The target was a phasin domain-containing protein from Bradyrhizobium. Its binding site lay on helices that presented aliphatic and aromatic side chains alongside charged and polar ones.

Target sequence: MTKETGINDDIGIAAGAFQDFTKHAIGAHNEFVKKYSEAYWHCRERIQIESTQLTEFFKEVSSTCSAPDQIGVLQGWIKGAKQRITEDVVYSIETAKALMNVGLQA

The binder was a 66-residue minibinder with two helices and this starting sequence: SRALWRRLFALLLRLARLMLRRDELLAKGEGMSPEDEAEEDEVDRKIMETKYQILDTAERIVEEAA

Computed backbone of the complex, before any changes:
């Protein structure tokens, strides 16, 4: 389909390039939404877990009768809390990397 | 000491309030205003700061008991 003006060939090439760009952009958007949704539900779950751990900590401390026992309860909670903070930091870094990677692939 | 235990509980309550506010902001999603987005950043910063203050305070309680 050679056109004497060449304008129709240029339009067809541009339309094809636009369609390819649009397809890639839609795919990147969908993957970004998927990753964002996963992070949303993870954040909600983390809030619930921390509330539960705090409640259990208060129950354990209030059920102890001595300072050494209270220190033992605190040490156990600290160990768990340190682990959960580490996991949250790692998750945040990995999530940020995943979202950036999706954006770059677009 | 009793003061360290009071500080620890106060920090834990502050963390709980911050995480609850973080959840409220998360629920807004795309409806967040620029002011809400600035608050989200500040809340995230305060959450991390509070977590480190909790660990520091808890470690001091344990060291004092040693």
């Amino acid at each position: 389909m050679t056109k004497e003006t060449g304008i129709n060939d240029d339009i067809g090439i541009a339309a094809g390039a636009f369609q390819d760009f649009t397809k890639h952009a839609i795919g990147a958007h969908n993957e970004f939404v998927k990753k964002y949704s996963e992070a949303y539900w993870h954040c909600r779950e983390r809030i619930q877990i921390e509330s539960t751990q705090l409640t259990e900590f208060f129950k354990e401390v209030s059920s102890t009768c001595s300072a050494p026992d209270q220190i033992g309860v605190l040490q156990g909670w600290i160990k768990g809390a340190k682990q959960r903070i580490t996991e949250d930091v790692v998750y945040s870094i990995e999530t940020a990397k995943a979202l950036m990677n999706v954006g770059l692939q677009a | 000491s009793r003061a360290l235990w009071r500080r620890l509980f106060a920090l834990l309550l502050r963390l709980a309030r911050l995480m609850l506010r973080r959840d409220e902001l998360l629920a807004k999603g795309e409806g967040m205003s620029p002011e809400d987005e600035a608050e989200e950043d500040e809340v995230d910063r305060k959450i991390m700061e509070t977590k480190y203050q909790i660990l520091d305070t808890a470690e001091r309680i344990v060291e004092e008991a040693a």

All structures and binding outcomes were computed from models of the complex, and none was measured.

The first mutant was W5M/A58L. In the starting binder, Trp5 on helix 1 rested against target Leu74, and Ala58 on helix 2 met target Leu74 and Ile78. Swapped into this design, the pair severely impaired predicted binding. The mutant could not be placed reliably on the target, leaving no contacts to interpret. Loss of the large ring or crowding at position 58 may have contributed. The starting design remained the incumbent, the best so far and the parent of the next mutant.

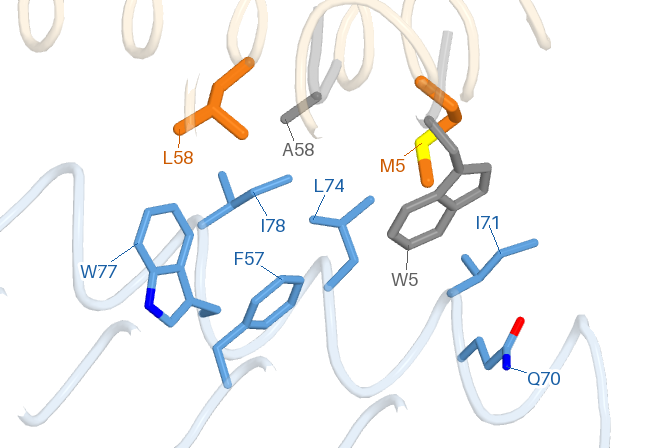
W5M/A58L is shown near target Leu74, Trp77 and Ile78, with old side chains in gray, new ones in orange and target residues in blue. These views use one predicted model apiece and draw its polar contacts as dashes; the text follows the consensus of the predictions, so the two can differ.

The binder was next changed by M19I, at a helix 1 methionine that touched target Ile47 and Glu50. Predicted binding was enhanced, and the mutation was carried forward. Ile19 retained only the Glu50 contact, while binder Leu12 gained one with target Phe58. The shorter, less flexible side chain may have let the helix settle more favorably.

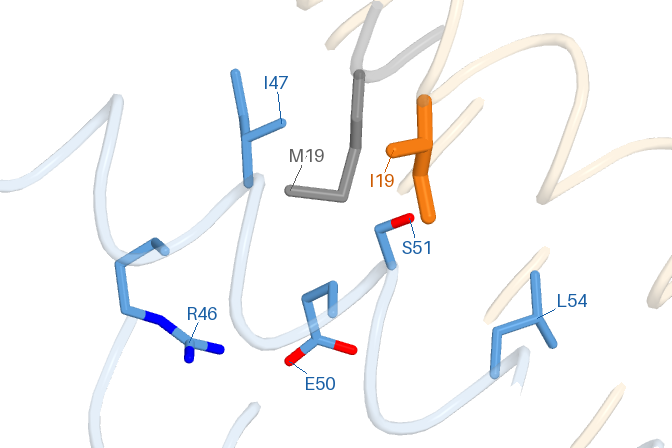
M19I is shown with target Ile47, Glu50, Ser51 and Leu54.

L13R/L26R replaced two helix 1 leucines. Binder Leu13 had no lasting contact with the target, whereas Leu26 lay against target Tyr40, Cys43 and Arg44. The pair greatly helped predicted binding, and both mutations were kept. Arg13 only grazed target Phe58, and Arg26 sat near the like-charged target Arg44, so the local contacts did not explain the gain. Changes elsewhere suggested a shifted pose: binder Leu15 and Ile19 reached target Leu54 and Ser51, respectively, while binder Leu12 left target Leu54 and Trp77. Neither mutation could be credited alone.

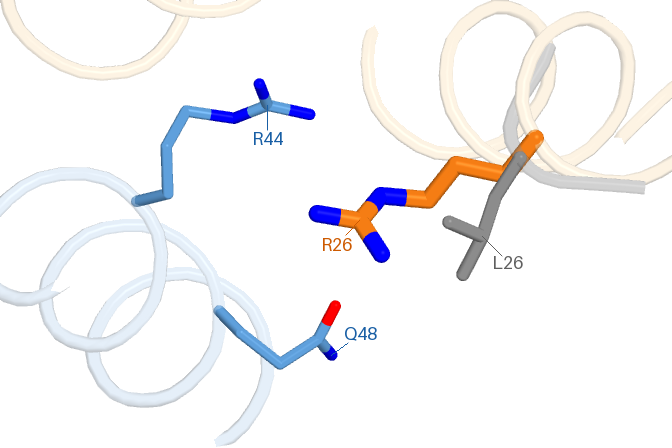
L26R is shown beside target Arg44 and Gln48, with the old binder laid onto the new pose.

F9Y/R26E altered binder Phe9, which contacted target Phe58 and Val61, and reversed the charge of binder Arg26 beside target Arg44. With these mutations, the modeled binder appeared to bind about as tightly, and the incumbent stood. Tyr9 kept both ring contacts, and Glu26 formed a salt bridge with Arg44. Exposed ion pairs often yield little because water already stabilizes their charges, although the two mutations could also have offset each other.

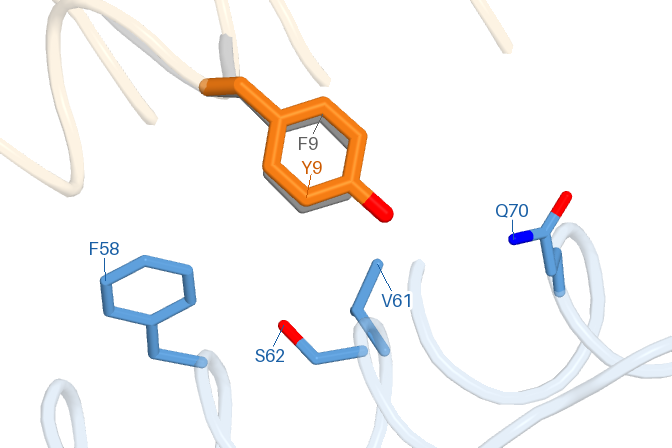
F9Y is shown with target Phe58, Val61, Ser62 and Gln70.

L15A/E40L changed binder Leu15, a helix 1 neighbor of target Leu54, and binder Glu40, which formed a salt bridge from helix 2 to target Arg44. In this mutant, the predicted interaction was strengthened, making it the incumbent. Ala15 scarcely reached Leu54, and Leu40 lay against Arg44, whose side chain offers a hydrocarbon stretch as well as a charge. Binder Leu8 gained contact with target Leu74, and binder Arg13 and Ala16 with target Phe58. The charges of binder Arg22 and Arg26 were no longer close to that of Arg44. A better overall seating was plausible, but the contributions of the two mutations were not separated.

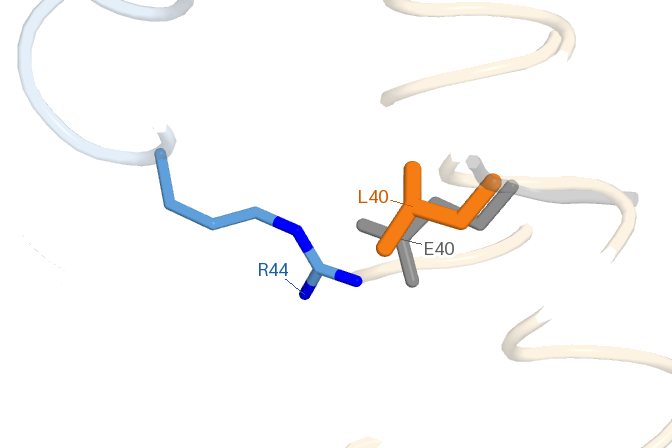
E40L is shown beside target Arg44.

W5A/F9H replaced two aromatic residues on helix 1: Trp5, then touching target Val61, Gln70 and Leu74, and Phe9, touching target Phe58 and Val61. For this binder, predicted association was on par with the incumbent, which was retained. Ala5 made no persistent contact, and His9 only brushed Val61. Binder Leu12 now reached Val61, perhaps compensating in part. This tolerance made A58L the likelier cause of the loss with W5M/A58L, although the backgrounds differed.

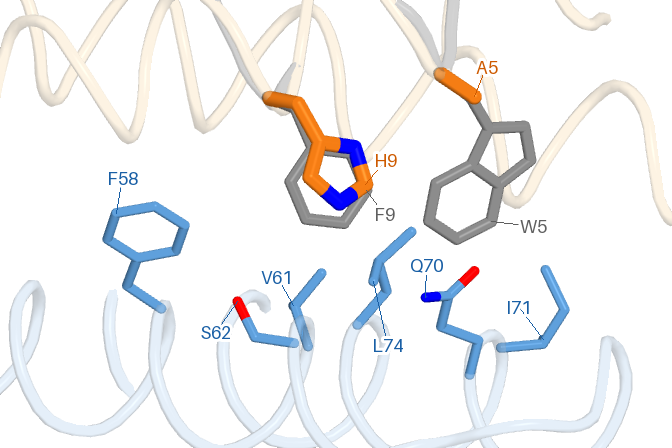
W5A/F9H is shown with target Phe58, Val61, Gln70 and Leu74.

R26L restored the original leucine where binder Arg26 had come to form a hydrogen bond with target Gln48. Introduced into the incumbent, it left predicted binding essentially unaltered and was not adopted. Leu26 made only marginal contact with Gln48, and binder Glu37 lost its salt bridge to target Arg44. Arginine at position 26 thus seemed dispensable in this background.

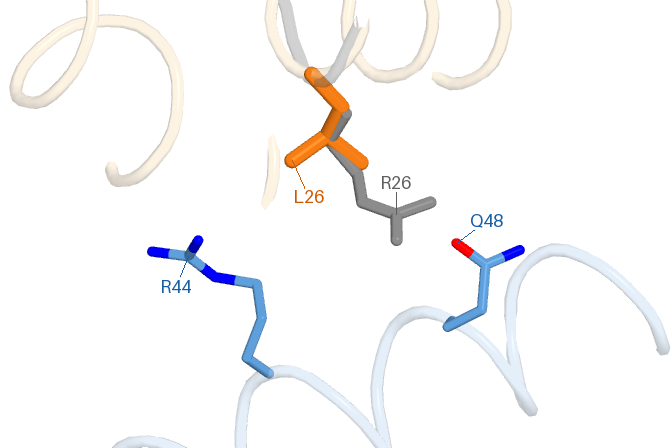
R26L is shown with target Arg44 and Gln48.

The binder was then changed by E37Y, at the helix 2 glutamate paired with target Arg44. No net effect on binding was predicted, and the incumbent stayed. Tyr37 barely reached the arginine. Binder Asp41 and Asp44 also paired with it in the incumbent, which may have made one salt bridge expendable.

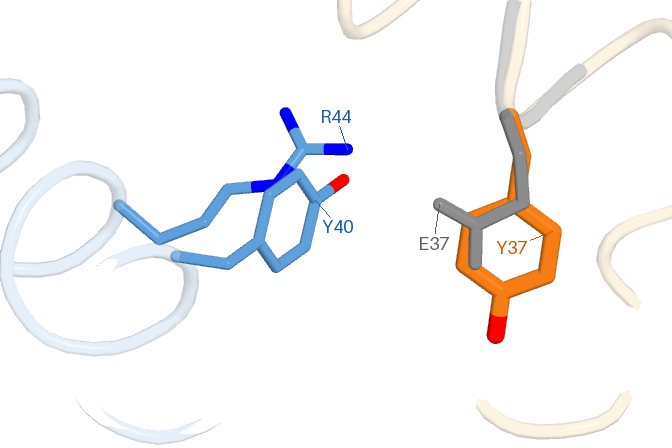
E37Y is shown with target Tyr40 and Arg44.

R26E/D41L replaced binder Arg26, hydrogen-bonded to target Gln48, and binder Asp41 on helix 2, which made a hydrogen bond to target Tyr40 and a salt bridge to target Arg44. The pair did not appreciably change predicted binding and was set aside. Glu26 paired with Arg44, but Leu41 found no stable partner and binder Glu37 lost its bridge. The new carboxylate may have partly replaced the lost ones.

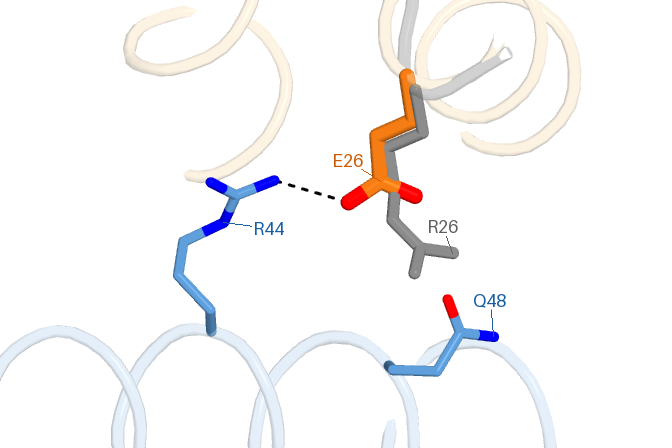
R26E is shown with target Arg44 and Gln48.

L40I/I61V made two conservative changes on helix 2, where Leu40 met target Arg44 and Ile61 met target Leu74. With both, the binder was expected to bind about as tightly as before, and neither was kept. Each new residue retained its predecessor's partner, although binder Asp44 lost its salt bridge to target Arg44. Similar aliphatic shapes apparently sufficed at both positions.

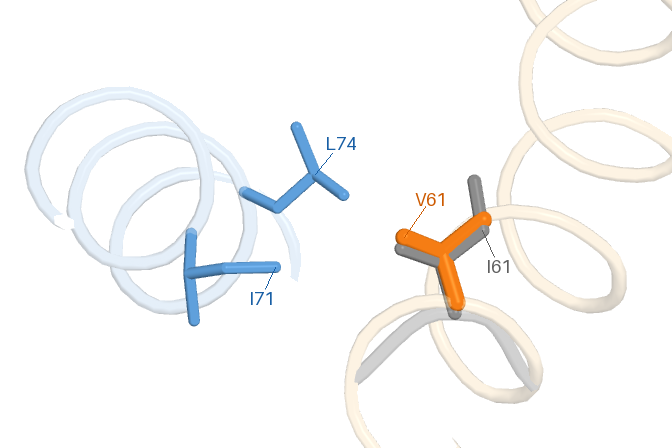
I61V is shown with target Ile71 and Leu74.

I54T put a smaller, polar residue on helix 2, where binder Ile54 lay against target Phe57 and Trp77. In this mutant, the modeled interaction was preserved, leaving the incumbent in place. Thr54 touched both rings. Threonine branches at the same carbon as isoleucine and carries a methyl group, which probably maintained enough packing.

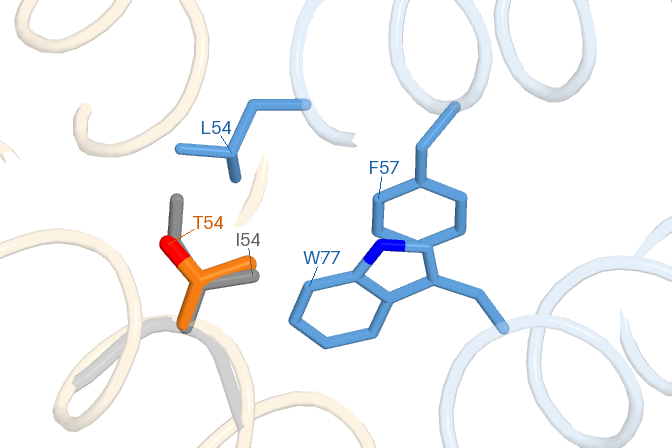
I54T is shown with target Leu54, Phe57 and Trp77.

R13K/R22K exchanged two helix 1 arginines for lysines. Binder Arg13 leaned on target Phe58, while binder Arg22 contacted target Ile47 and Gln48 and formed hydrogen bonds to Gln48 and the backbone of target Arg44. For this binder, computed association was comparable to that of the incumbent, which stayed. Lys13 kept its contact, but Lys22 retained only packing against Gln48, suggesting that the hydrogen bonds added little net stability.

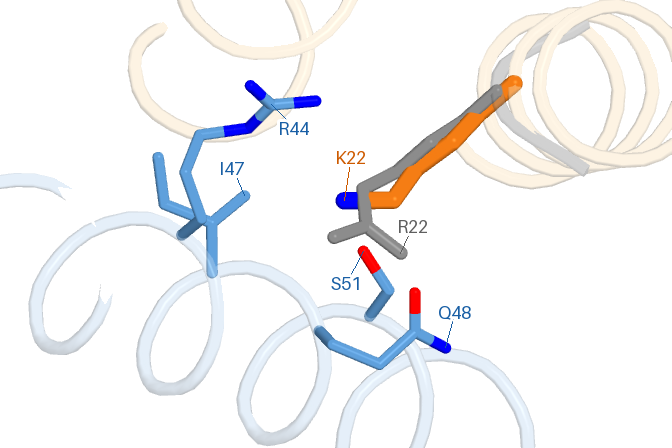
R22K is shown with target Arg44, Ile47, Gln48 and Ser51.

R26L/I54T combined two earlier mutations, affecting the binder's hydrogen bond to target Gln48 and its packing against target Phe57 and Trp77. Placed together in the incumbent, they did not noticeably alter predicted binding and were not retained. Leu26 skimmed target Arg44 and Gln48, and Thr54 kept both aromatic partners, consistent with the two positions acting independently.

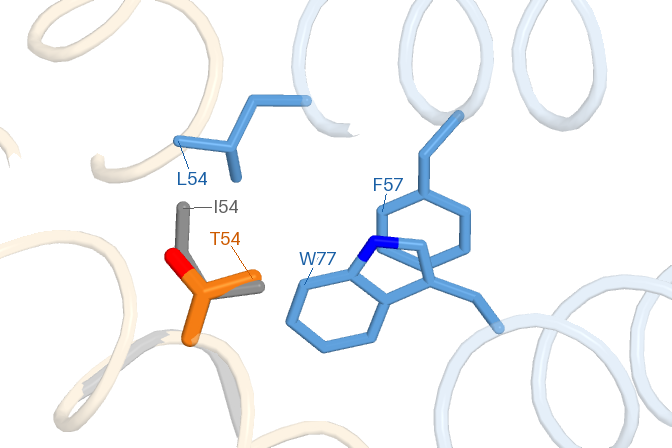
I54T from the double mutant is shown with target Leu54, Phe57 and Trp77.

R13A truncated the binder arginine lying against target Phe58. The predicted result was no net change in binding, and Arg13 stayed. Ala13 hardly touched the ring, and binder Asp41 lost its hydrogen bond to target Tyr40. Neither length nor positive charge seemed necessary at position 13. The earlier gain from L13R/L26R might therefore have involved removal of Leu13, but no mutant isolated this.

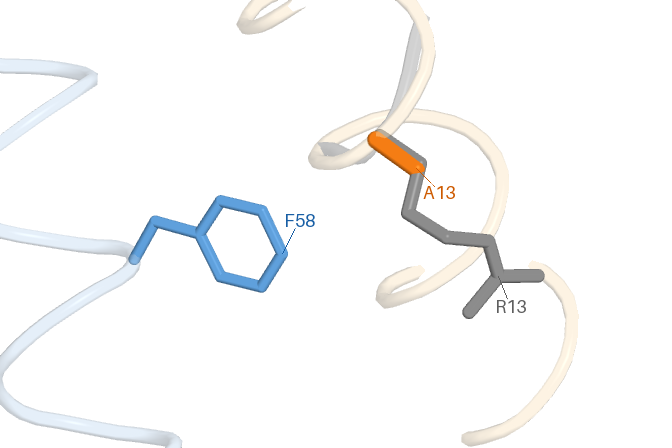
R13A is shown beside target Phe58.

K51F replaced a helix 2 lysine that lay along target Glu50, Leu54 and Trp77 and formed a salt bridge with Glu50. It made little difference to predicted binding and was not carried forward. Phe51 kept all three neighbors and added target Ala81 and Ile85. The wider nonpolar contact may have roughly balanced the lost ion pair.

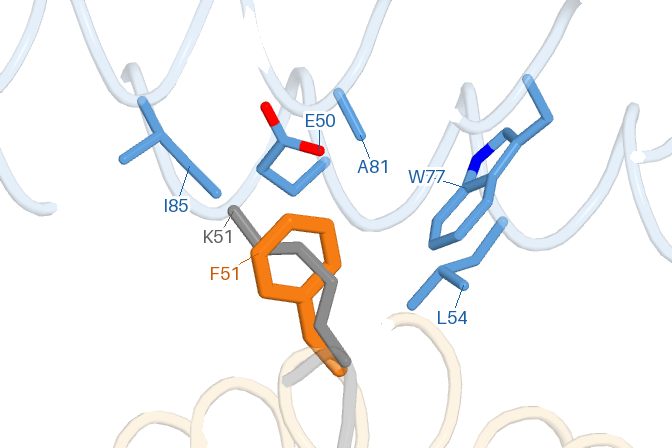
K51F is shown with target Glu50, Leu54, Trp77, Ala81 and Ile85.

L40I/E59M changed binder Leu40, next to target Arg44, and binder Glu59 on helix 2, which touched target Ile78 and formed a salt bridge with target Lys82. With these mutations, the binder appeared about equally tight in the model, and the incumbent held. Ile40 still met Arg44, and Met59 contacted both Ile78 and Lys82. Packing by a long side chain may have substituted for charge pairing.

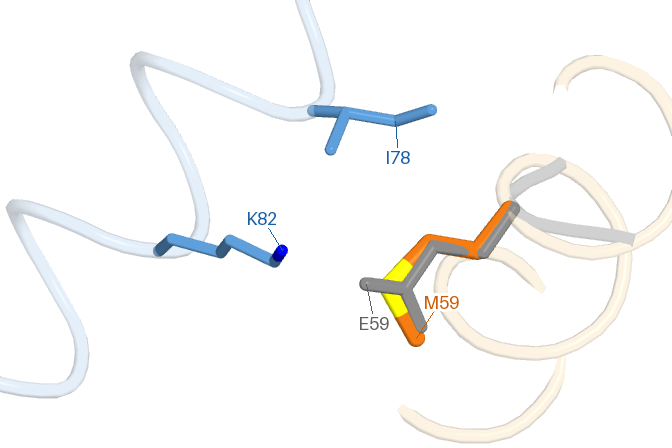
E59M is shown with target Ile78 and Lys82.

F9L/L40V reduced the size of binder Phe9, against target Phe58 and Val61, and binder Leu40, against target Arg44. In this mutant, the predicted interaction was maintained, and neither mutation was adopted. Leu9 touched its two partners only lightly, while Val40 stayed against Arg44. Mixed gains and losses nearby included a new contact between binder Asp41 and target Tyr40 and a broken salt bridge between binder Asp44 and target Arg44. Close packing at position 9 again seemed optional.

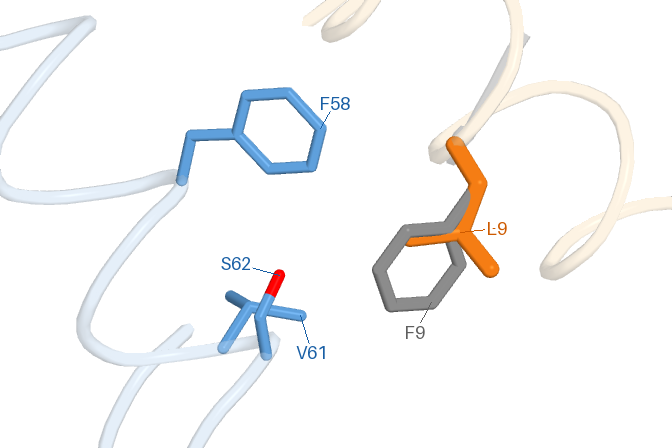
F9L is shown with target Phe58, Val61 and Ser62.

The best design overall carried L13R/L15A/M19I/L26R/E40L. It was predicted to bind far better than the starting design, and its interface was modeled with confidence.

Final sequence: SRALWRRLFALLRRAARLILRRDELRAKGEGMSPEDEAELDEVDRKIMETKYQILDTAERIVEEAA

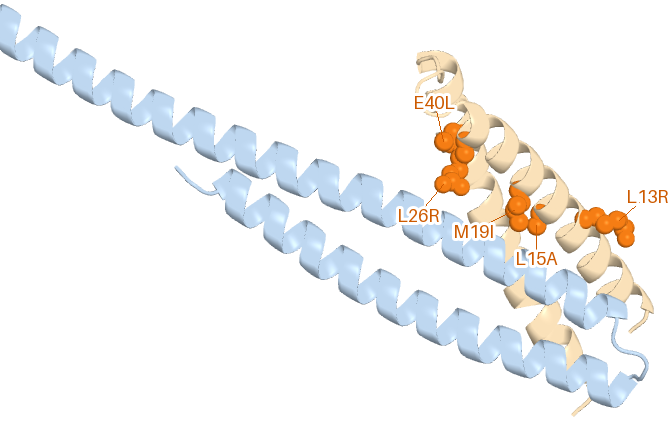
The whole final complex is shown with the target in pale blue, the binder in pale orange and side chains that differ from the start as orange spheres.

Taken together, the predictions favored a binder that covered the target's hydrophobic surface with both helices. On helix 1, Leu8 met target Leu74, Leu12 met target Phe57 and Phe58, and Ala16 also met Phe58. On helix 2, Ile54, Leu55, Ala58, Ile61, Val62 and Ala65 formed a nonpolar strip over target Phe57, Ile71, Leu74, Trp77 and Ile78. Several of these binder positions were never varied, so their importance was inferred from contacts alone. Isoleucine was preferred to methionine at binder position 19, while the Arg13/Arg26 and Ala15/Leu40 combinations were favored as pairs. Position 40 also accepted isoleucine or valine beside target Arg44, and position 54 accepted threonine.

Acidic binder residues at positions 37, 41 and 44 surrounded target Arg44, but no single salt bridge appeared essential, and mutants adding one from position 26 brought no predicted gain. The large rings at binder positions 5 and 9 were replaceable, and a new ring at position 51 offered no advantage. The change to avoid was W5M/A58L, most plausibly because binder position 58 needed to stay small against target Leu74 and Ile78.